Designing an antibody Fv against a putative Halomonas antitoxin

Target, a putative toxin-antitoxin system antitoxin component (TIGR02293 family): MTPQQKQPHPDKNGPSHPEGKISNADADKIWESAIELFGGNEALARDWMNTEAMALDWRKPIDVMVDDPTAVMDLITRVAYGVYT

Starting Fv: VH: DVQLQESGPSLVKPSQTLSLTCSVTGDSITNDFWSWIRKFPGNRLEYMGFVSYNGKTVYNPSLKSRISITRDTSKNQYYLDLNSVTTEDTATYYCANNPGTYWGQGTLVTVSA VL: DIVLTQSPATLSVTPGNSVSLSCRASQSISENLHWYQQKSHESPRLLIKYADFLESGIPSRFSGSGSGTDFTLSINSVETEDFGMYFCQQVRSPSNTFGGGTKLEIK

The two are predicted to dock like this:
Amino acid sequence: MTPQQKQPHPDKNGPSHPEGKISNADADKIWESAIELFGGNEALARDWMNTEAMALDWRKPIDVMVDDPTAVMDLITRVAYGVYT
Amino acid sequence: DVQLQESGPSLVKPSQTLSLTCSVTGDSITNDFWSWIRKFPGNRLEYMGFVSYNGKTVYNPSLKSRISITRDTSKNQYYLDLNSVTTEDTATYYCANNPGTYWGQGTLVTVSA
Amino acid sequence: DIVLTQSPATLSVTPGNSVSLSCRASQSISENLHWYQQKSHESPRLLIKYADFLESGIPSRFSGSGSGTDFTLSINSVETEDFGMYFCQQVRSPSNTFGGGTKLEIK
């Protein structure tokens, strides 16, 4: 489960982001929340964000946050309560 | 369209157990997280706890010794049991999902001798 | 336990004016804050999730901001249907608490 490297936050207002739909502020919020979930461990948060989650219909959190960011925030909050771990 | 409805007694004597039912229609209770919240006289809200889609519970620590939240998936209902009530437990009790996009109408429960 | 302090307790406003309602947490909750409205004789209504995500169906005159300990609900050009109670809720595990509420009333 440990991520191998840190991913940069996407630029959702520019053409460099593949989906182009999420603002940088929203993406930063979600990444900050995921990092906090793992006690500041960015590598673990990256691995989690890139792993298919049953609660997201087996989609990756990083893909879901582009079109449904609060679904990812809901999942992070619920994991923090210890419901999915 | 999801709807929630609280039911149970409106009057409970001190030291007894307050028991309420939330009936959910329009969705299965296995698809969400289900909360109990109460509003005291003076408009203060207290989050009491929730039961998750898989039956795991999380309770407000101030109530942890007295509260039980359970469910019956075959009836699509979940329940509140609050033991050893006092007059300080007089409140309007709400059921809601979490985050609270759906709420019941609320039911006033008075604890009085 | 995390305490949420809402201020002011009562806020009087003339319709058409804008207001800001404050919620302060006793320790950092990051962005884990929701805002609700409760009008007389109604159940609470979710307005804002995670500090600044406007819930579907809520008018755009409502907005939220803040992170950490200091949070604000803003209502631009208050309408008569906006009067009532406003509550913040924090959802940072293991705690889940409500603020004491702000009553928004006609001036």

The site is a mostly helical surface. The light chain faces target D26, K29, E36 and the stretch from P69 to T77, the heavy chain meets R78, V83 and Y84, and both reach Y81. Binder residues are labelled heavy or light and numbered sequentially along each chain. All structures and effects on binding are computational predictions, not measurements. Each candidate is compared with the parent sequence, the best design up to that point.

Candidate 1, heavy D32Y + heavy K56T + light S30Y + light S93K, ranks far worse and is dropped. It has no reliable pose. In the parent, heavy D32 forms a salt bridge with target R78, light S30 hydrogen-bonds to E36, and light S93 fits against A80 and Y81. Losing the charge or crowding either serine site could be responsible.

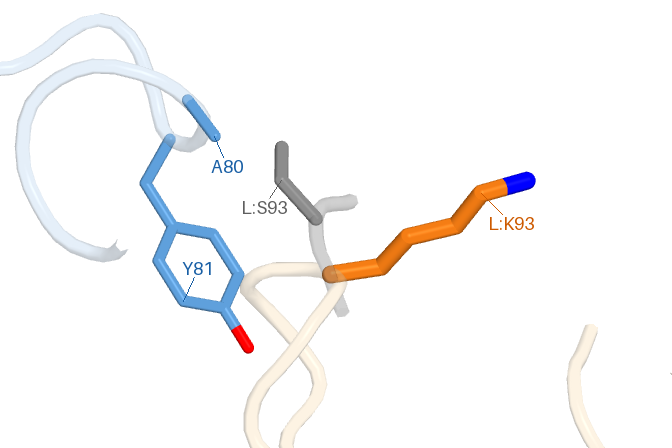
Light S93K overlaid on the parent pose near target A80 and Y81, with the old side chain gray, the new one orange and the target blue. Each close-up shows one of several predicted models, with close polar atoms joined by dashes; the discussion ignores those that don't recur across predictions.

Candidate 2, heavy F33I + heavy Y53R + light V91A, is expected to be a much weaker binder, so the parent stays. The model cannot place it convincingly. The substitutions remove rings that lie against target R78, V83 and Y84 and trim the valine touching T77, plausibly costing too much packing.

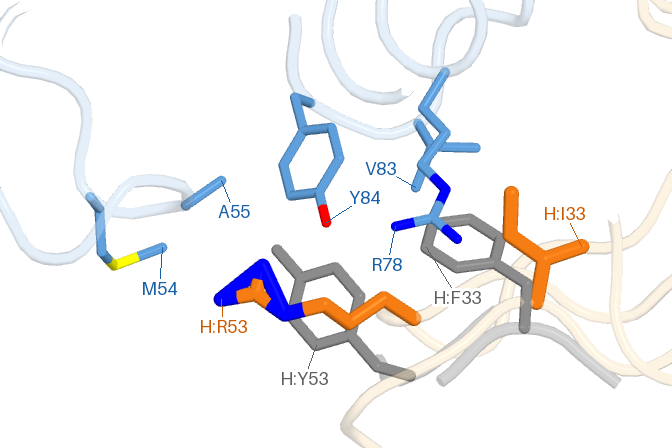
Heavy F33I + heavy Y53R overlaid on the parent pose near target R78, V83 and Y84.

For candidate 3, heavy F33V + light Y50V is computed to be highly unfavorable and is discarded. Its pose is uncertain. Light Y50 normally rests on target T70, M73 and D74 and hydrogen-bonds to D74. Valine has neither that reach nor a hydroxyl, and the heavy 33 ring is lost as well.

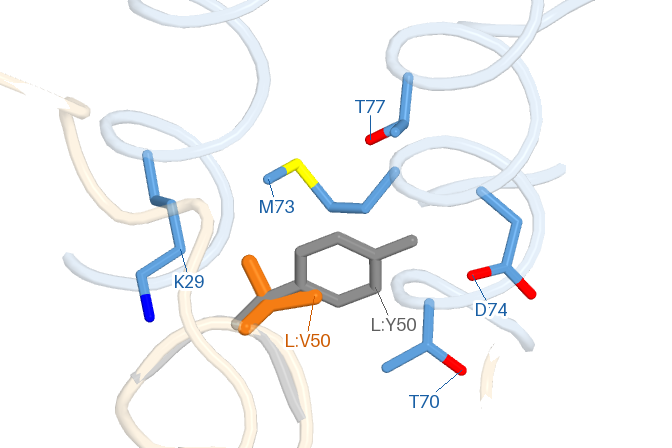
Light Y50V overlaid on the parent pose near target T70, M73 and D74.

Candidate 4, light Y50W + light P94T, ranks much worse and is set aside, with no dependable pose. Tryptophan keeps light 50 aromatic but is wider and lacks the hydroxyl. Light P94 only grazes target Y81, though replacing a proline can alter a whole loop.

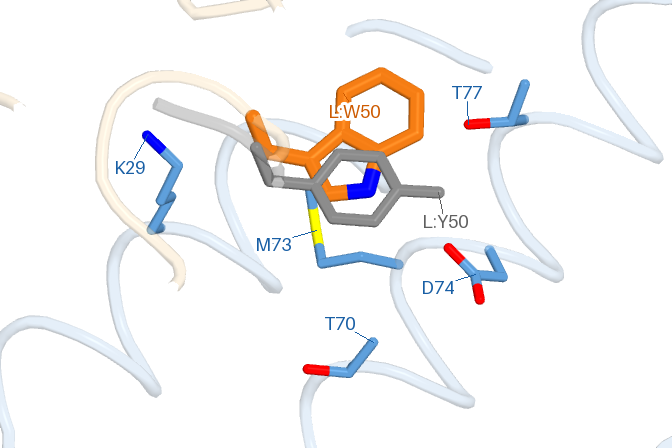
Light Y50W with target K29, T70, M73, D74 and T77.

Candidate 5, heavy K56N + heavy V58A, ranks better and becomes the parent sequence. Both old side chains lie at the rim, near target Y81 to V83. Now heavy N56 brushes T85 and heavy A58 makes no lasting contact. The pose shifts, taking heavy F33 and F50 off V83, while heavy F33 and light P94 settle against Y81. The gain may come from this reseating, since the new side chains explain little themselves.

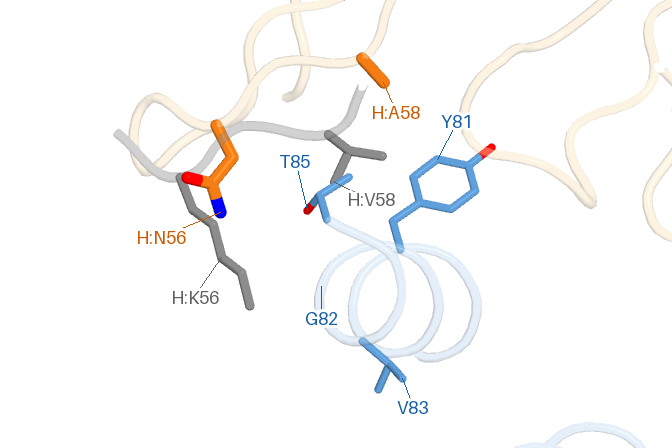
Heavy K56N + heavy V58A near target Y81, G82, V83 and T85.

Candidate 6, heavy F33Q + heavy N56Y + heavy P99A + light N96S, is computed to be very unfavorable and is not kept. No clear pose emerges. A flexible polar chain replaces the ring against target R78 and Y81, the proline on D74 goes, and serine may be too short to keep the hydrogen bond from light 96 to Y81.

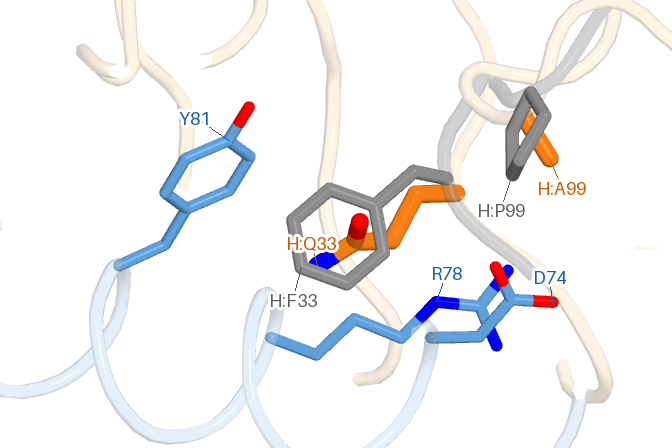
Heavy F33Q + heavy P99A overlaid on the parent pose near target D74, R78 and Y81.

A much weaker binder is expected from candidate 7, heavy F33Q + light N32Y + light S93Y + light P94R, and the parent stands. The pose is again unreliable. Besides losing the heavy 33 ring, this candidate gives up the proline now nestled against target Y81, Y84 and T85, and adds bulk near T77 and Y81.

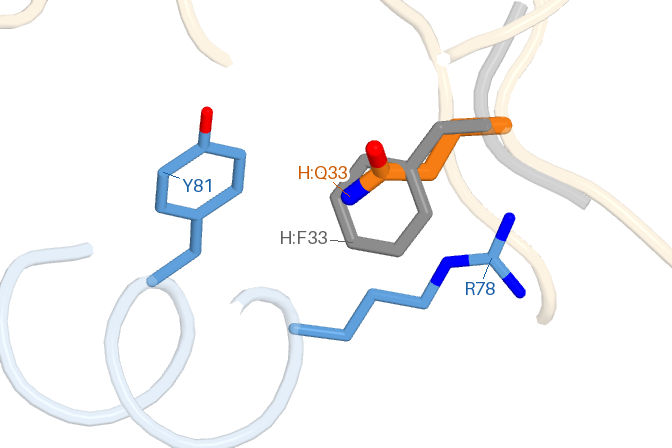
Heavy F33Q overlaid on the parent pose beside target R78 and Y81.

Candidate 8, heavy F33W + light E31S + light N32F + light D52N, is expected to be a stronger binder and is carried forward. Heavy W33 keeps a ring against target R78 and Y81. Light F32 packs against S33 and M73, where asparagine only skimmed T77. Light S31 still touches K29 but no longer holds a negative charge near target E32. Light N52 trades a salt bridge with K29, and a charge conflict with D26, for hydrogen bonds to both. Light Y50 also gains a hydrogen bond to T77. Better packing and less repulsion probably contribute, but their shares cannot be separated.

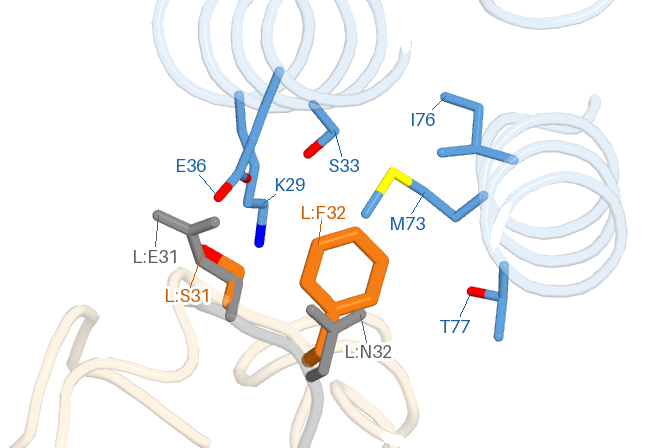
Light N32F + light E31S near target K29, S33, M73 and T77.

Candidate 9, heavy T101E + light E55Q, is computed to be favorable and takes over as parent. Neither old residue holds a steady contact. Light Q55 now grazes target T70, heavy E101 puts a like charge near D74, and light F32 slips off S33. These contacts do not explain the improvement.

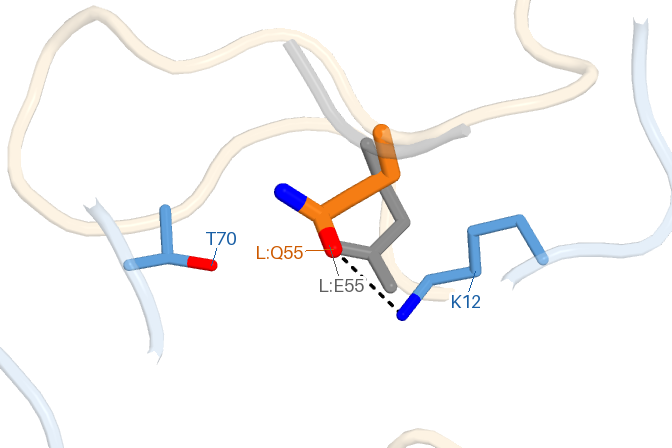
Light E55Q near target K12 and T70, with the old binder overlaid on the new pose.

Candidate 10, heavy D32N + heavy S52G + light N52G + light V91G, ranks far worse and is rejected. Its placement is uncertain. Asparagine preserves the size of heavy D32 but cannot form its salt bridge with target R78. Glycine removes the light 52 side chain that bonds to D26 and K29, and the added glycines may loosen their loops.

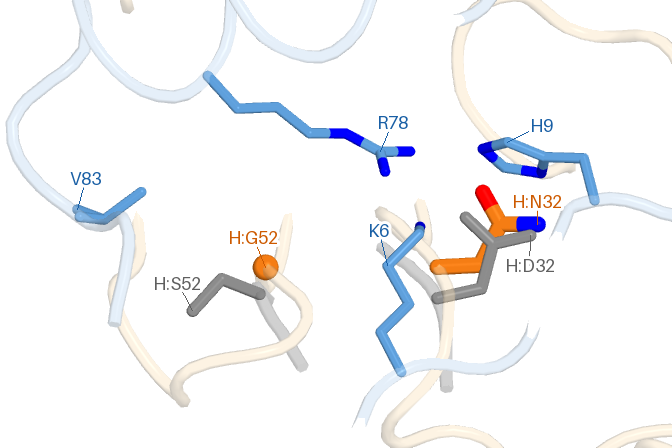
Heavy D32N + heavy S52G overlaid on the parent pose near target R78 and V83.

In candidate 11, light S31E + light Y50W is computed to be strongly unfavorable, leaving the parent in place. Glutamate still touches target K29 but restores the like charge near E32. Tryptophan still covers T70, M73 and D74, yet loses the tyrosine's hydrogen bonds to M73, D74 and T77. Together with candidates 3 and 4, this suggests that light 50 needs a hydroxyl as well as a ring, though it is never changed alone.

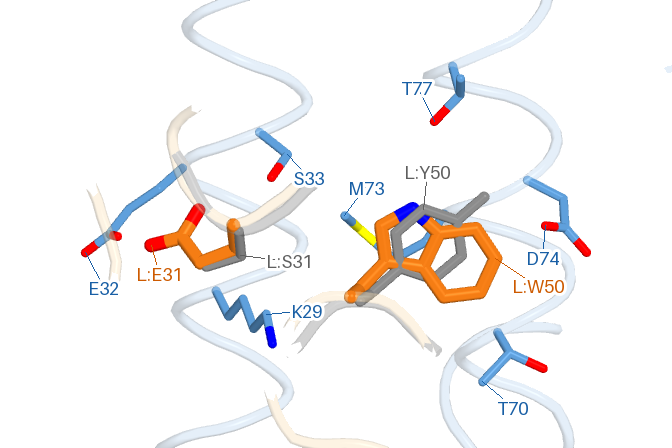
Light Y50W + light S31E near target K29, E32, M73, D74 and T77.

Candidate 12, heavy N98L + heavy P99G + light N96Q, is expected to be a stronger binder and becomes the parent sequence. Heavy 98 exchanges a backbone hydrogen bond with target R78 for leucine packing against Y81. Heavy G99 gives up the contact with D74, while light Q96 keeps the hydrogen bond to Y81. The pose shifts and light P94 packs against Y84. A snugger enclosure of Y81 may outweigh the losses.

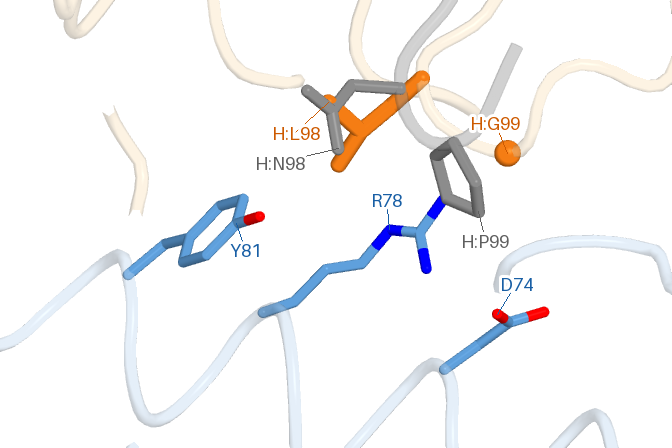
Heavy N98L + heavy P99G near target D74, R78 and Y81.

Candidate 13, heavy Y53Q + light S30R + light Q55E + light P94N, ranks about level with the parent, which is retained. Light R30 replaces a hydrogen bond to target E36 with salt bridges to E32 and E36. However, light N94 loses Y84, light E55 leaves T70, and heavy 53 has no steady contact either way. Gains and losses may cancel, or exposed salt bridges may simply add little.

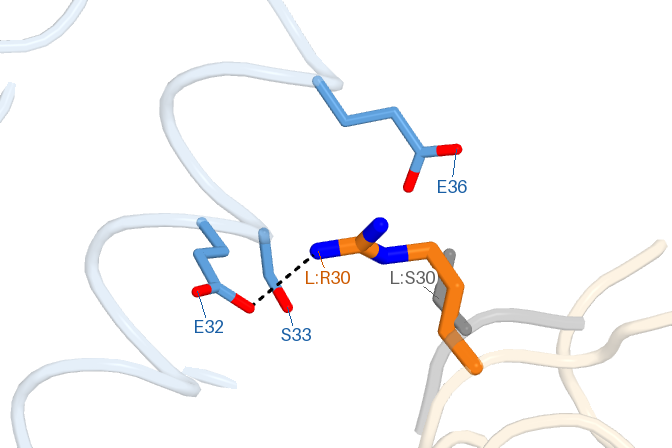
Light S30R with target E32, S33 and E36.

Candidate 14, light A51Y + light Q55L + light S56T + light S93F, ranks worse and is not adopted. Light Y51 packs against target K29 and light F93 against Y84, while light L55 and T56 engage G14 in a loop. The added contacts do not account for the decline, although holding a flexible loop in place can carry a cost.

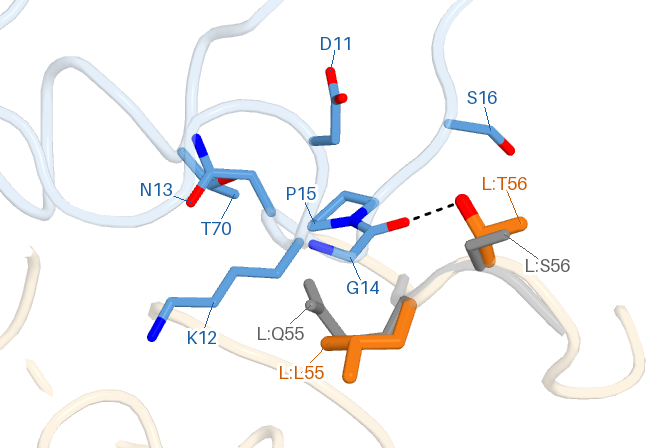
Light S56T + light Q55L beside the target loop around K12, N13 and G14.

Candidate 15, heavy D32Y + heavy L98N, is expected to be a far weaker binder and is dropped. It yields no trustworthy pose. The substitutions remove the salt bridge with target R78 and the leucine against Y81. Earlier parents dock with heavy N98, so suspicion falls mainly on losing heavy D32, as in candidates 1 and 10.

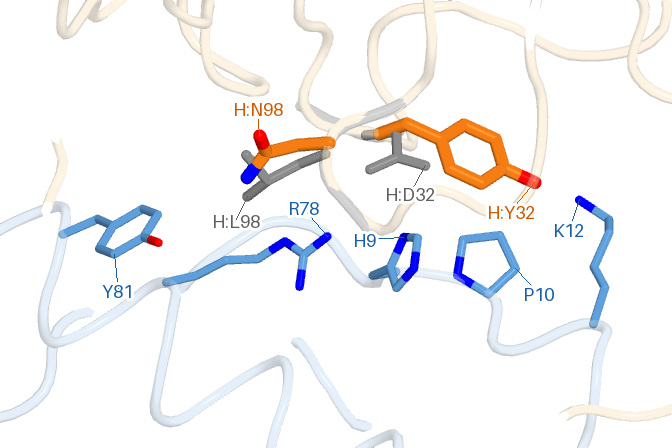
Heavy D32Y + heavy L98N overlaid on the parent pose near target R78 and Y81.

Candidate 16, heavy T57Q + light F53V, ranks much worse, and the parent is unchanged. Heavy 57 skims target T85 before and after. Light F53 spreads across D26, K29, P69, T70 and M73, whereas valine only just reaches K29 and T70. That lost packing is the likely cause.

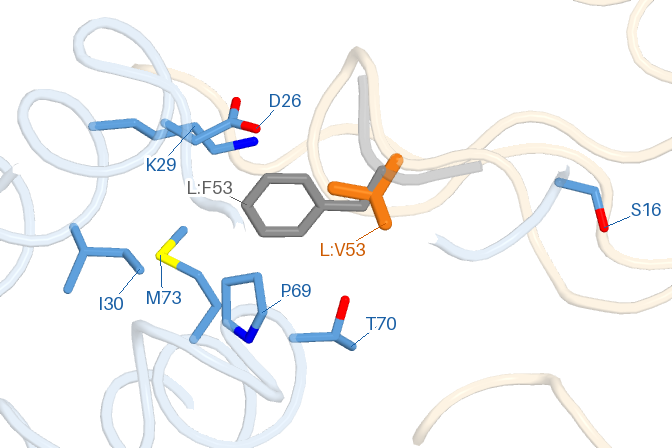
Light F53V with target D26, K29, P69, T70 and M73.

The best design overall is candidate 12, which ranks far better than the start and has a confidently predicted interface. It carries heavy F33W + K56N + V58A + N98L + P99G + T101E and light E31S + N32F + D52N + E55Q + N96Q.

Final Fv: VH: DVQLQESGPSLVKPSQTLSLTCSVTGDSITNDWWSWIRKFPGNRLEYMGFVSYNGNTAYNPSLKSRISITRDTSKNQYYLDLNSVTTEDTATYYCANLGGEYWGQGTLVTVSA VL: DIVLTQSPATLSVTPGNSVSLSCRASQSISSFLHWYQQKSHESPRLLIKYANFLQSGIPSRFSGSGSGTDFTLSINSVETEDFGMYFCQQVRSPSQTFGGGTKLEIK

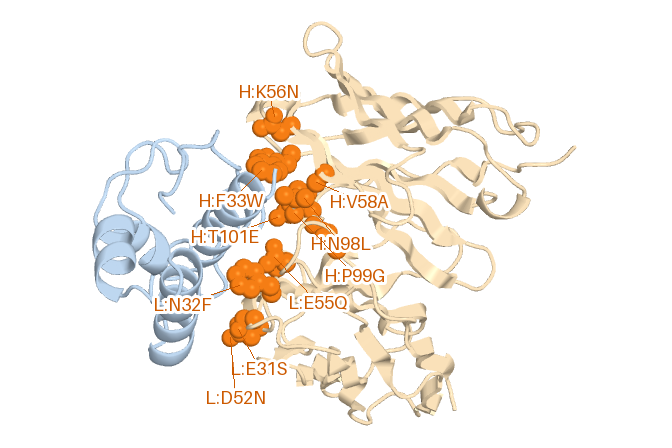
The final complex, with the target pale blue, the binder pale orange and side chains that differ from the start as orange spheres.

The predictions favor aromatic cover for the target surface around K29, T70 and M73: phenylalanine at light 32 and 53, and tyrosine at light 50, where it can also hydrogen-bond to D74 and T77. Light K49 pairs with D74 and light R92 with E36, though neither is tested. Near acidic D26 and E32, neutral polar side chains at light 52 and 31 appear preferable.

On the other side, the predictions favor aspartate at heavy 32 for target R78 and a large ring at heavy 33 for R78 and Y81. Heavy F50, heavy L98 and light P94 enclose Y81, and an amide at light 96 hydrogen-bonds to it. They disfavor designs that shrink the rings at heavy 33 or light 53, replace light Y50, remove the charge at heavy 32 or put glutamate back at light 31, and extra contacts at the rim bring no assured gain. Because substitutions always come in groups, each of these preferences is an inference.